A glutamate juts from a helix of fructose-bisphosphatase from Haloferacales, placing a negative charge beside a patch of alanine, valine and threonine. Flanked by another helix and by strands and loops, this surface is the target site for a 63-residue minibinder with three helices.

Target sequence: MTSDGSAADRLATCVTAAESGGEFALESFRSALAVETKDGPMDAVTEVDRAVQRHVVQQIAATHPGEPVVGEEDVTFDGTSDGATDGETASVDVLEAVPPSGPCWVVDPIDGTNNYVSGNANWVTSVAFCRDGDPVAAANYAPVTGDLYAADPSGATRDGVPVSVGERSDLDSFLVNPIFGSSPRHRRELLAAVETVLSSFGDLRRFGCAQAALSGVAAGELDAAVSTVELHDWDTAAGVCLVREAGGVVTDVHGGRWAPGDEGLIASNGKAHGELVTSFEPSAPSES

Starting binder sequence: MRPSRKERIQATLDYVFKKRPEKARNISPEEIEAAVAEFARAMDAGDIEGLNKSLIDFGEAVR

A model of the two together, with the target as the first chain:
């Protein structure tokens, strides 16, 4: 019997935290604030990100005390950084990566930040619970469309309706979404991934939001989402849970079992996963 | 028309308890509905303490 300091349900916490955090982020979406900060819109979004993460982490700390968190924003949760928290908030260990053992929460306050800044609807507030390195409960909330994706060992749902991965097995009809950030390396790898998608698969989708892409695979809206680079834990954990509980397959770029921190990620409906692994496996460096 | 916050959360939890009836052994559909209403009220009001209390109570009821 495991000793747990909290009786709160993990999935219920994922769902309510993702929805309440996402609704908070929605209040600033397409607001006059973005217009007023034309010279530095990323500064305004960074403040929203920090506020959403603080909100979500405070909820986790209150309901699951002593459990660590990995989050995109580097914020302090003891009340000393900006006076936002009083002395009643439990302290929270903020980690840089999901540990291989024990509980850990993974939070992305706004996944798809460039979409959010631009006023595009494709952004998600994401909350996952991991145990021993595995994501086992998750919620991805897309406030603009109102879609709430949730998963735990009971299965995956969209707004409470069961979802499962798609049935397509013909590569000429496969919808594939590359997942990459904006660094020079990510951009080079994205170019190569796009070439692979267009030469070997049905069509490209590029949402600009990792958790939206992974949620799409889980719900049969996409057939695969792929990356050949290491992604942050907050870009992946919730979506990996969703894909797996929806009957899909998630591996690293080599076809091995995916875990946080692994090289690359291939998430798919499982109907052509070997072909995806072969197509996206990194090439050996040129010998010429 | 998109479902409301309450409707989305209610449907999600109803599915979980349908699939895992052992998680619903000690909680009635009426108690689930009341918890979801309180989650939604607390979120709408920005009442973090109320939300946290309701989540803890819900976790105890489904244990």
């Amino acid at each position: 019997m495991t000793s747990d300091g909290s009786a709160a349900d993990r999935l219920a916490t994922c769902v309510t935290a993702a929805e309440s955090g996402g609704e908070f982020a929605l209040e600033s979406f397409r607001s006059a604030l973005a217009v007023e900060t034309k010279d530095g819109p990323m500064d305004a979004v960074t403040e929203v990100d920090r506020a959403v993460q603080r909100h979500v982490v405070q909820q986790i700390a209150a309901t699951h005390p002593g459990e660590p968190v990995v989050g995109e924003e580097d914020v302090t949760f003891d009340g000393t950084s900006d006076g936002a928290t009083d002395g009643e908030t439990a302290s929270v260990d903020v980690l840089e990566a999901v540990p291989p053992s024990g509980p850990c929460w993974v939070v992305d306050p706004i996944d798809g930040t460039n979409n959010y800044v631009s006023g595009n609807a494709n952004w998600v507030t994401s909350v996952a619970f991991c145990r021993d390195g595995d994501p086992v409960a998750a919620a991805n909330y897309a406030p603009v469309t109102g879609d709430l994706y949730a998963a735990d060992p009971s299965g995956a749902t969209r707004d409470g309706v069961p979802v499962s991965v798609g049935e397509r097995s013909d590569l000429d009809s496969f919808l594939v979404n590359p997942i990459f950030g904006s660094s020079p390396r990510h951009r080079r790898e994205l170019l190569a991934a796009v070439e692979t998608v267009l030469s070997s698969f049905g069509d490209l989708r590029r949402f600009g939001c990792a958790q939206a892409a992974l949620s799409g695979v889980a719900a049969g809206e996409l057939d695969a989402a792929v990356s050949t680079v290491e992604l942050h834990d907050w870009d992946t954990a919730a979506g990996v849970c969703l894909v797996r509980e929806a009957g899909g397959v998630v591996t690293d770029v080599h076809g091995g079992r995916w875990a946080p921190g692994d090289e690359g990620l291939i998430a798919s409906n499982g109907k052509a996963h070997g072909e995806l692994v072969t197509s996206f496996e990194p090439s050996a460096p040129s010998e010429s | 028309m998109r479902p409301s916050r309450k409707e989305r959360i209610q449907a999600t939890l109803d599915y979980v308890f349908k699939k895992r009836p052992e998680k619903a052994r000690n909680i009635s559909p009426e108690e689930i509905e009341a918890a979801v209403a309180e989650f939604a009220r607390a979120m709408d009001a920005g009442d973090i303490e109320g939300l946290n209390k309701s989540l803890i109570d819900f976790g105890e009821a489904v244990r």

That glutamate is the target's Glu19. At the start, the binder's first helix lies across it and the nearby strands, the second covers target Thr16, and the third reaches from target Ala7 to Thr63. All structures and outcomes here come from computed models and comparisons between them, and nothing has been measured.

The first candidate is Phe58Leu, and the verdict is a large predicted loss against the starting design. Phe58, in the binder's third helix, rests against target Asp9 and Ala12. With leucine there, the binder has no reliable placement, so there are no new contacts to read. Plausibly, a broad ring covers the small alanine in a way that a shorter, branched side chain cannot. Phenylalanine stays.

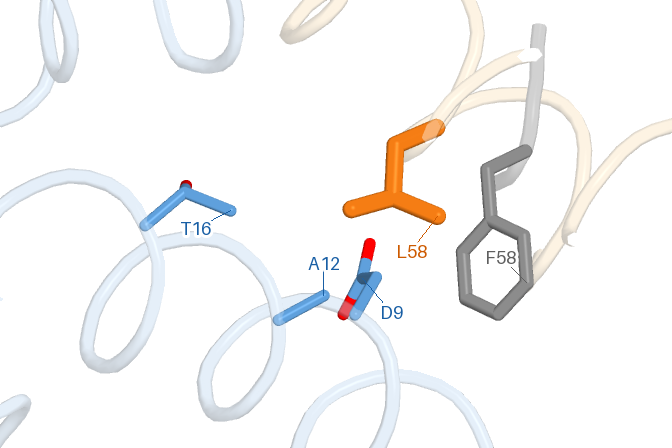
Phe58Leu, with the old side chain in gray, the new one in orange, and target Asp9, Ala12 and Thr16 in blue. These views use one predicted model apiece and draw its polar contacts as dashes; only those that persist from model to model count as bonds in the text.

The Phe39Tyr candidate is set against the starting design, and its predicted binding is far inferior. Phe39, in the binder's second helix, lies on target Thr16, whereas the tyrosine version yields no trustworthy complex. Tyrosine adds only a hydroxyl, and burying such a group without a hydrogen-bond partner is costly, which may be the trouble here. The change is dropped.

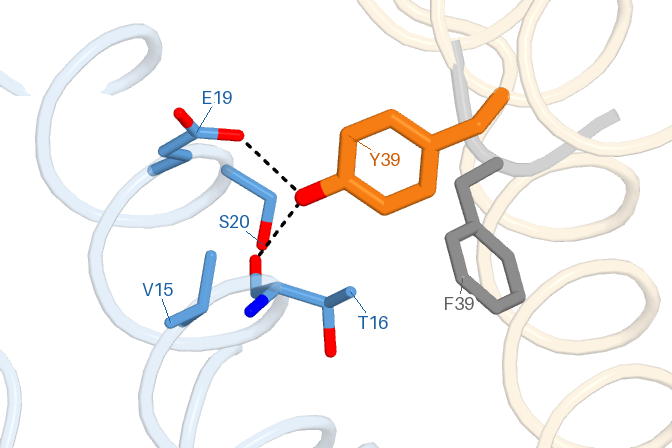
Phe39Tyr beside target Val15, Thr16, Glu19 and Ser20.

The Asn52Ser candidate shows greatly improved predicted binding. In the binder's third helix, asparagine touches target Gln59, Ala62 and Thr63. Serine keeps the contact with Ala62 and adds a hydrogen bond to its backbone. Elsewhere, binder Phe17 meets target Asp9 and binder Ile48 meets target Gln58, while binder Leu55 and Ile56 leave target Gln59 and Thr63, respectively. The smaller side chain may let the two helices settle together more comfortably. This becomes the best design so far.

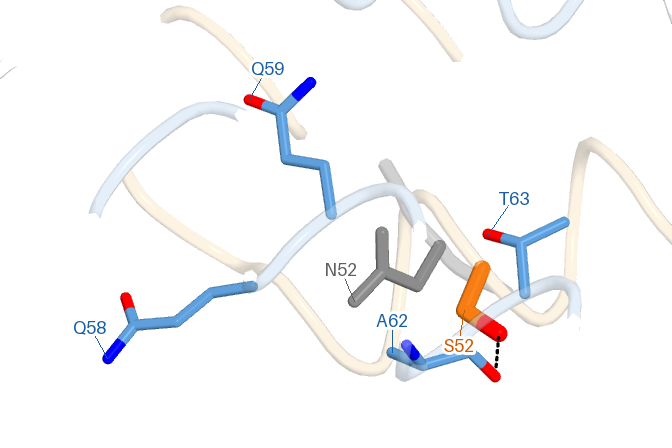
Asn52Ser with target Gln58, Gln59, Ala62 and Thr63.

What Phe58Leu does to predicted binding, now alongside Ser52, is weaken it sharply. In this design the binder's ring contacts only target Ala12, yet replacing it again leaves the complex uncertain. A residue with few partners can still be hard to replace, and Phe58 is retained.

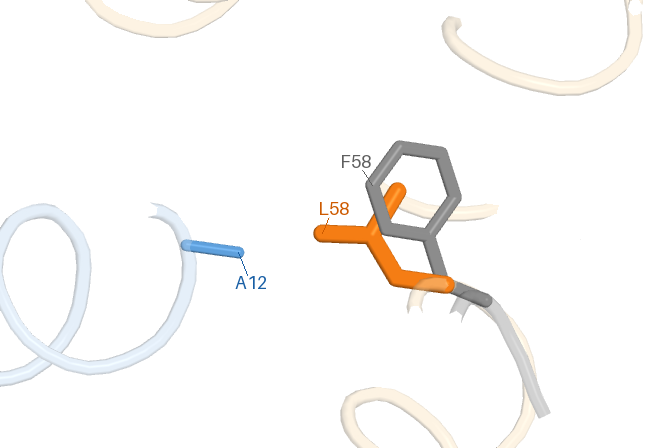
Phe58Leu laid onto the earlier design's pose, next to target Ala12.

Ser52Pro+Ile56Ala, compared with the best design so far, produces much looser predicted binding. Both positions are in the binder's third helix, where Ser52 hydrogen-bonds to target Ala62 and Ile56 now leans on target Ala7. No dependable arrangement emerges for the pair. Proline removes the hydroxyl and tends to disrupt helices, while alanine gives up nonpolar surface. Either could be responsible, and neither is kept.

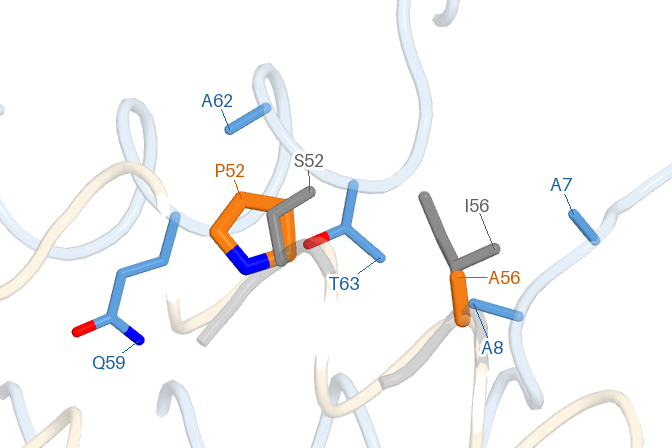
Ser52Pro+Ile56Ala laid onto the earlier design's pose, with target Ala7, Ala8, Gln59, Ala62 and Thr63.

Next comes Ile9Tyr, and the verdict is a predicted loss. Ile9, in the binder's first helix, touches target Val15. Tyrosine keeps that contact, reaches target Thr16, Glu19 and Leu148, and hydrogen-bonds to Glu19. Binder Arg8 also gains a salt bridge to target Asp159. However, binder Arg2 loses its salt bridge to target Glu23 and its hydrogen bonds to target Tyr141 and the Pro143 backbone. The local gains seem to cost more elsewhere, and isoleucine stays.

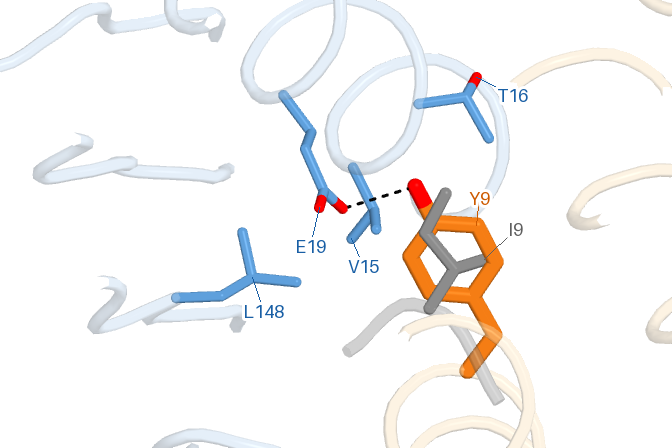
Ile9Tyr among target Val15, Thr16, Glu19 and Leu148.

The Arg5Lys+Met43Ile candidate is set against the best design so far, and its computed binding is superior. In the binder's first helix, Arg5 forms a salt bridge with target Glu19. Lysine still touches that residue but pairs its charge with target Glu23. In the second helix, Met43 covers target Thr16, Glu19 and Ser20, and the more compact isoleucine keeps Thr16 and Ser20.

The neighbors adjust as well: binder Arg2 and Arg8 give up salt bridges to target Glu23, and Arg2 trades its hydrogen bond with target Tyr141 for one with the Val144 backbone. The benefit could lie in better charge pairing, a neater nonpolar fit, or both. The two changes are carried forward together.

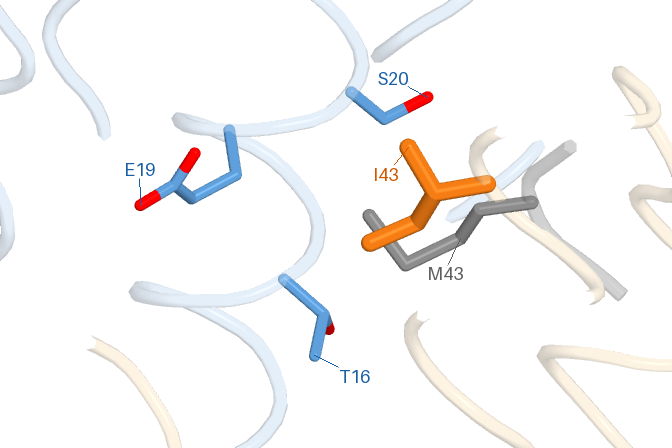
Met43Ile facing target Thr16, Glu19 and Ser20.

The Ser4Thr candidate shows essentially unchanged predicted binding. This position is in the loop before the binder's first helix, and neither side chain makes lasting contact with the target. The extra methyl group apparently has little to act on, so serine remains.

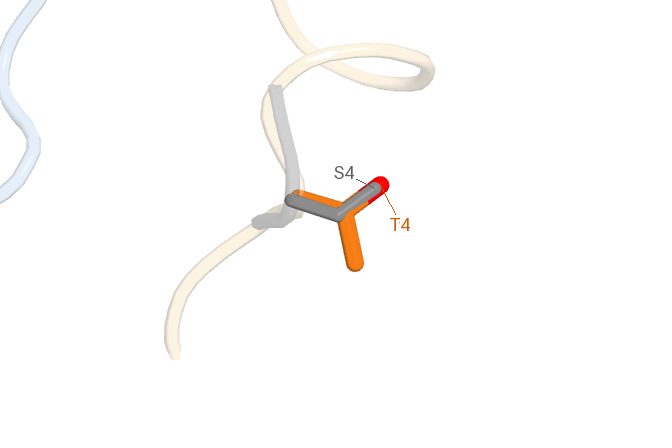
Ser4Thr, with no target residue near enough to be drawn.

What Arg8Val does to predicted binding is weaken it severely. From the binder's first helix, Arg8 makes a salt bridge to target Glu19, hydrogen-bonds to target Tyr141, and lies against target Gly146, Leu148 and Asp159. The valine version cannot be placed with confidence. Short and uncharged, valine presumably lacks both the reach and the chemistry to link the target's helix with its strands. Arginine is kept.

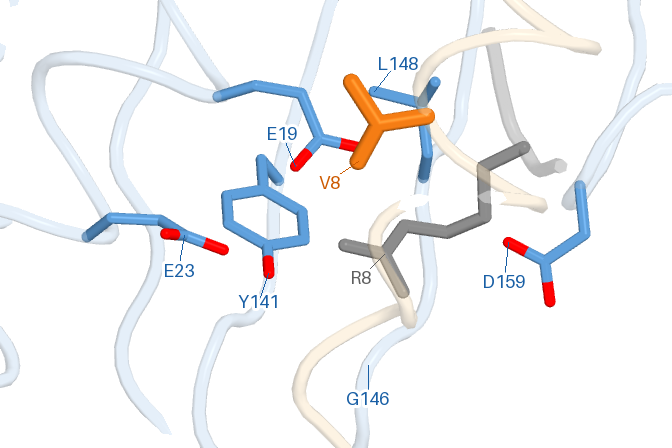
Arg8Val laid onto the earlier design's pose, with target Glu19, Glu23, Tyr141, Gly146, Leu148 and Asp159.

Met1Arg+Phe39Trp, compared with the best design so far, produces tighter predicted binding. At the binder's N-terminus, neither methionine nor arginine holds a contact with the target. In the second helix, tryptophan keeps phenylalanine's contact with target Thr16 and extends to target Ala12. Binder Ser52 and Ile56 pick up target Thr63, although binder Leu13, Val16 and Phe17 lose contacts.

The wider ring is the more visible explanation, but it is never tested alone, and added positive charge could also help near this acidic surface. The result does suggest that tyrosine's difficulty at this position concerns its hydroxyl more than its size. Both changes are carried forward.

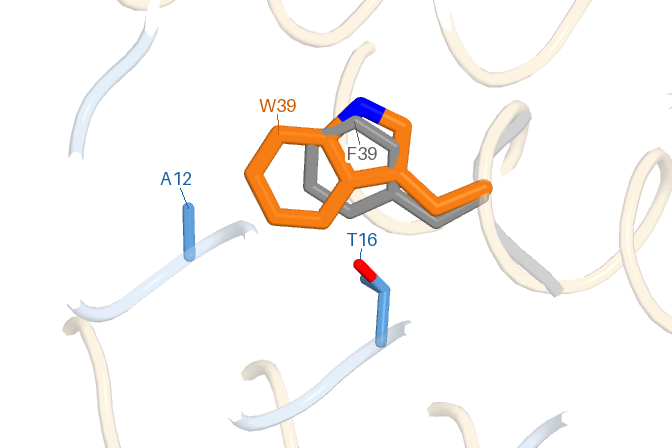
Phe39Trp against target Ala12 and Thr16.

For Arg2Gln+Leu55Tyr, the verdict is a large predicted loss. In the binder's opening loop, Arg2 hydrogen-bonds to the backbone of target Val144 and Thr145, whereas glutamine only grazes Thr145. In the third helix, Leu55 sits on target Ala12 and Thr63, while tyrosine meets target Gln59 and Ala62 instead. The whole binder shifts, its Arg8 loses the salt bridge to target Glu19, and its Asp44 approaches the similarly charged target Glu27. A lost anchor, an oversized ring or both could drive the movement. Neither change is adopted.

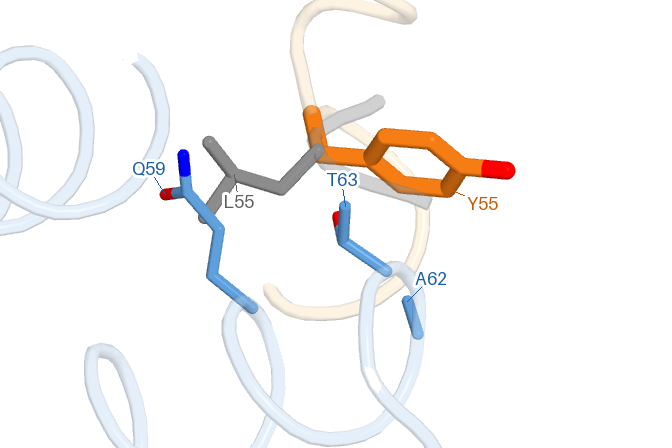
Leu55Tyr, with the old binder laid onto the new pose, near target Gln59, Ala62 and Thr63.

The Phe58Arg candidate is set against the best design so far, and its modelled binding is far inferior. Here the third-helix phenylalanine touches target Asp9 and Ala12. Arginine might seem a natural partner for the aspartate, but no convincing complex forms. Together with the leucine results, this suggests that the spot favors an aromatic face, and Phe58 stays.

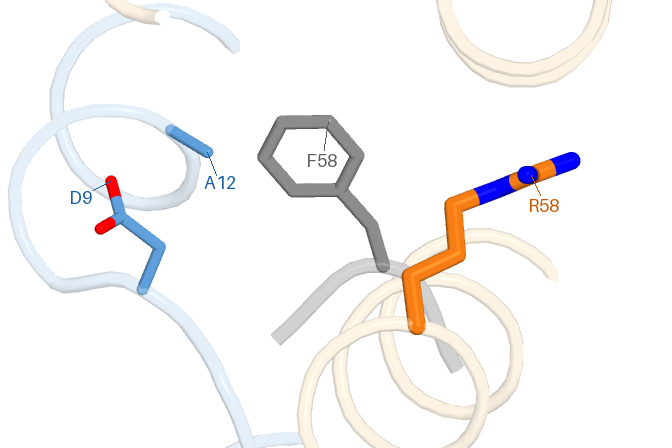
Phe58Arg laid onto the earlier design's pose, beside target Asp9 and Ala12.

The Thr12Trp candidate shows greatly reduced predicted binding. Thr12, in the binder's first helix, lightly brushes target Leu11, Val15, Leu148, Ala150, Thr157 and Gly160. Tryptophan presses on target Leu11, Ala12 and Val15, but binder Lys5 comes away from target Glu19 and Glu23, and binder Pro3 from target Asp159, despite some gains elsewhere. Light contact on many sides may signal an enclosed space, where a bulky ring props the interface open. Threonine is retained.

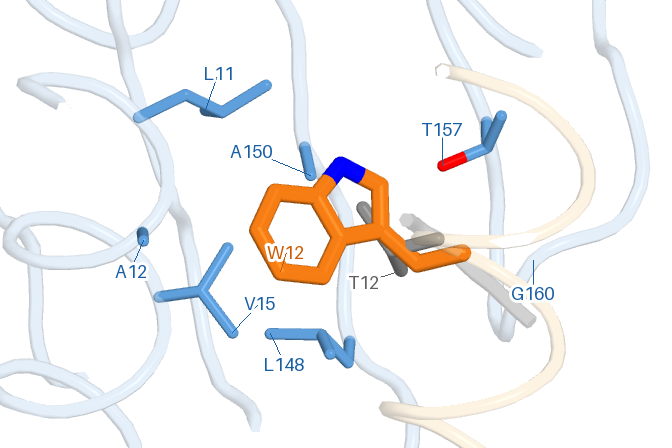
Thr12Trp surrounded by target Leu11, Ala12, Val15, Leu148, Ala150, Thr157 and Gly160.

What Lys5Leu+Leu55Ser does to predicted binding is weaken it greatly. Leucine removes the first-helix charge that pairs with target Glu23, and serine removes the third-helix nonpolar bulk that covers target Ala12 and Thr63. With two changes and no reliable complex, the blame cannot be divided. Both are dropped.

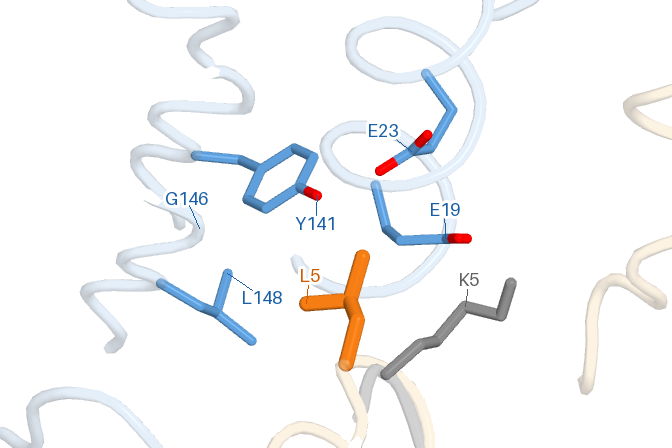
Lys5Leu with target Glu19, Glu23, Tyr141, Gly146 and Leu148.

The best design overall carries Met1Arg+Arg5Lys+Phe39Trp+Met43Ile+Asn52Ser. Its interface is modelled with confidence, and its predicted binding is far better than that of the start.

Final binder sequence: RRPSKKERIQATLDYVFKKRPEKARNISPEEIEAAVAEWARAIDAGDIEGLSKSLIDFGEAVR

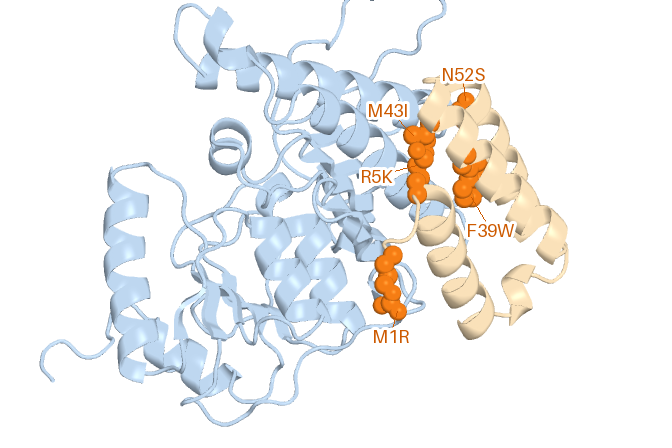
The whole final complex, with the target in pale blue, the binder in pale orange, and side chains that differ from the start as orange spheres.

The predictions favor a binder that brings positive charge to the target's acidic edge: Arg8 reaching target Glu19 and Tyr141, Lys5 pairing with target Glu23, and Arg2 holding the backbone of target Val144 and Thr145. Only Arg8 is tested alone, so its case is the firmest. Over target Ala12 and Thr16, they favor broad nonpolar cover from binder Phe58 and Trp39, accompanied by Ile43, Leu51 and Leu55. Compact side chains suit binder positions 9, 12 and 52. Ser52 ends up against target Ala62 and Thr63 without its earlier hydrogen bond, so its small size may be what matters.

The predictions argue against removing the ring at binder position 58, placing tyrosine at 9 or 39, crowding position 12, or replacing Arg8 with a short nonpolar residue. On the weaker evidence of paired changes, they also discourage proline at 52, tyrosine or serine at 55, and loss of the positive charge at 2 or 5.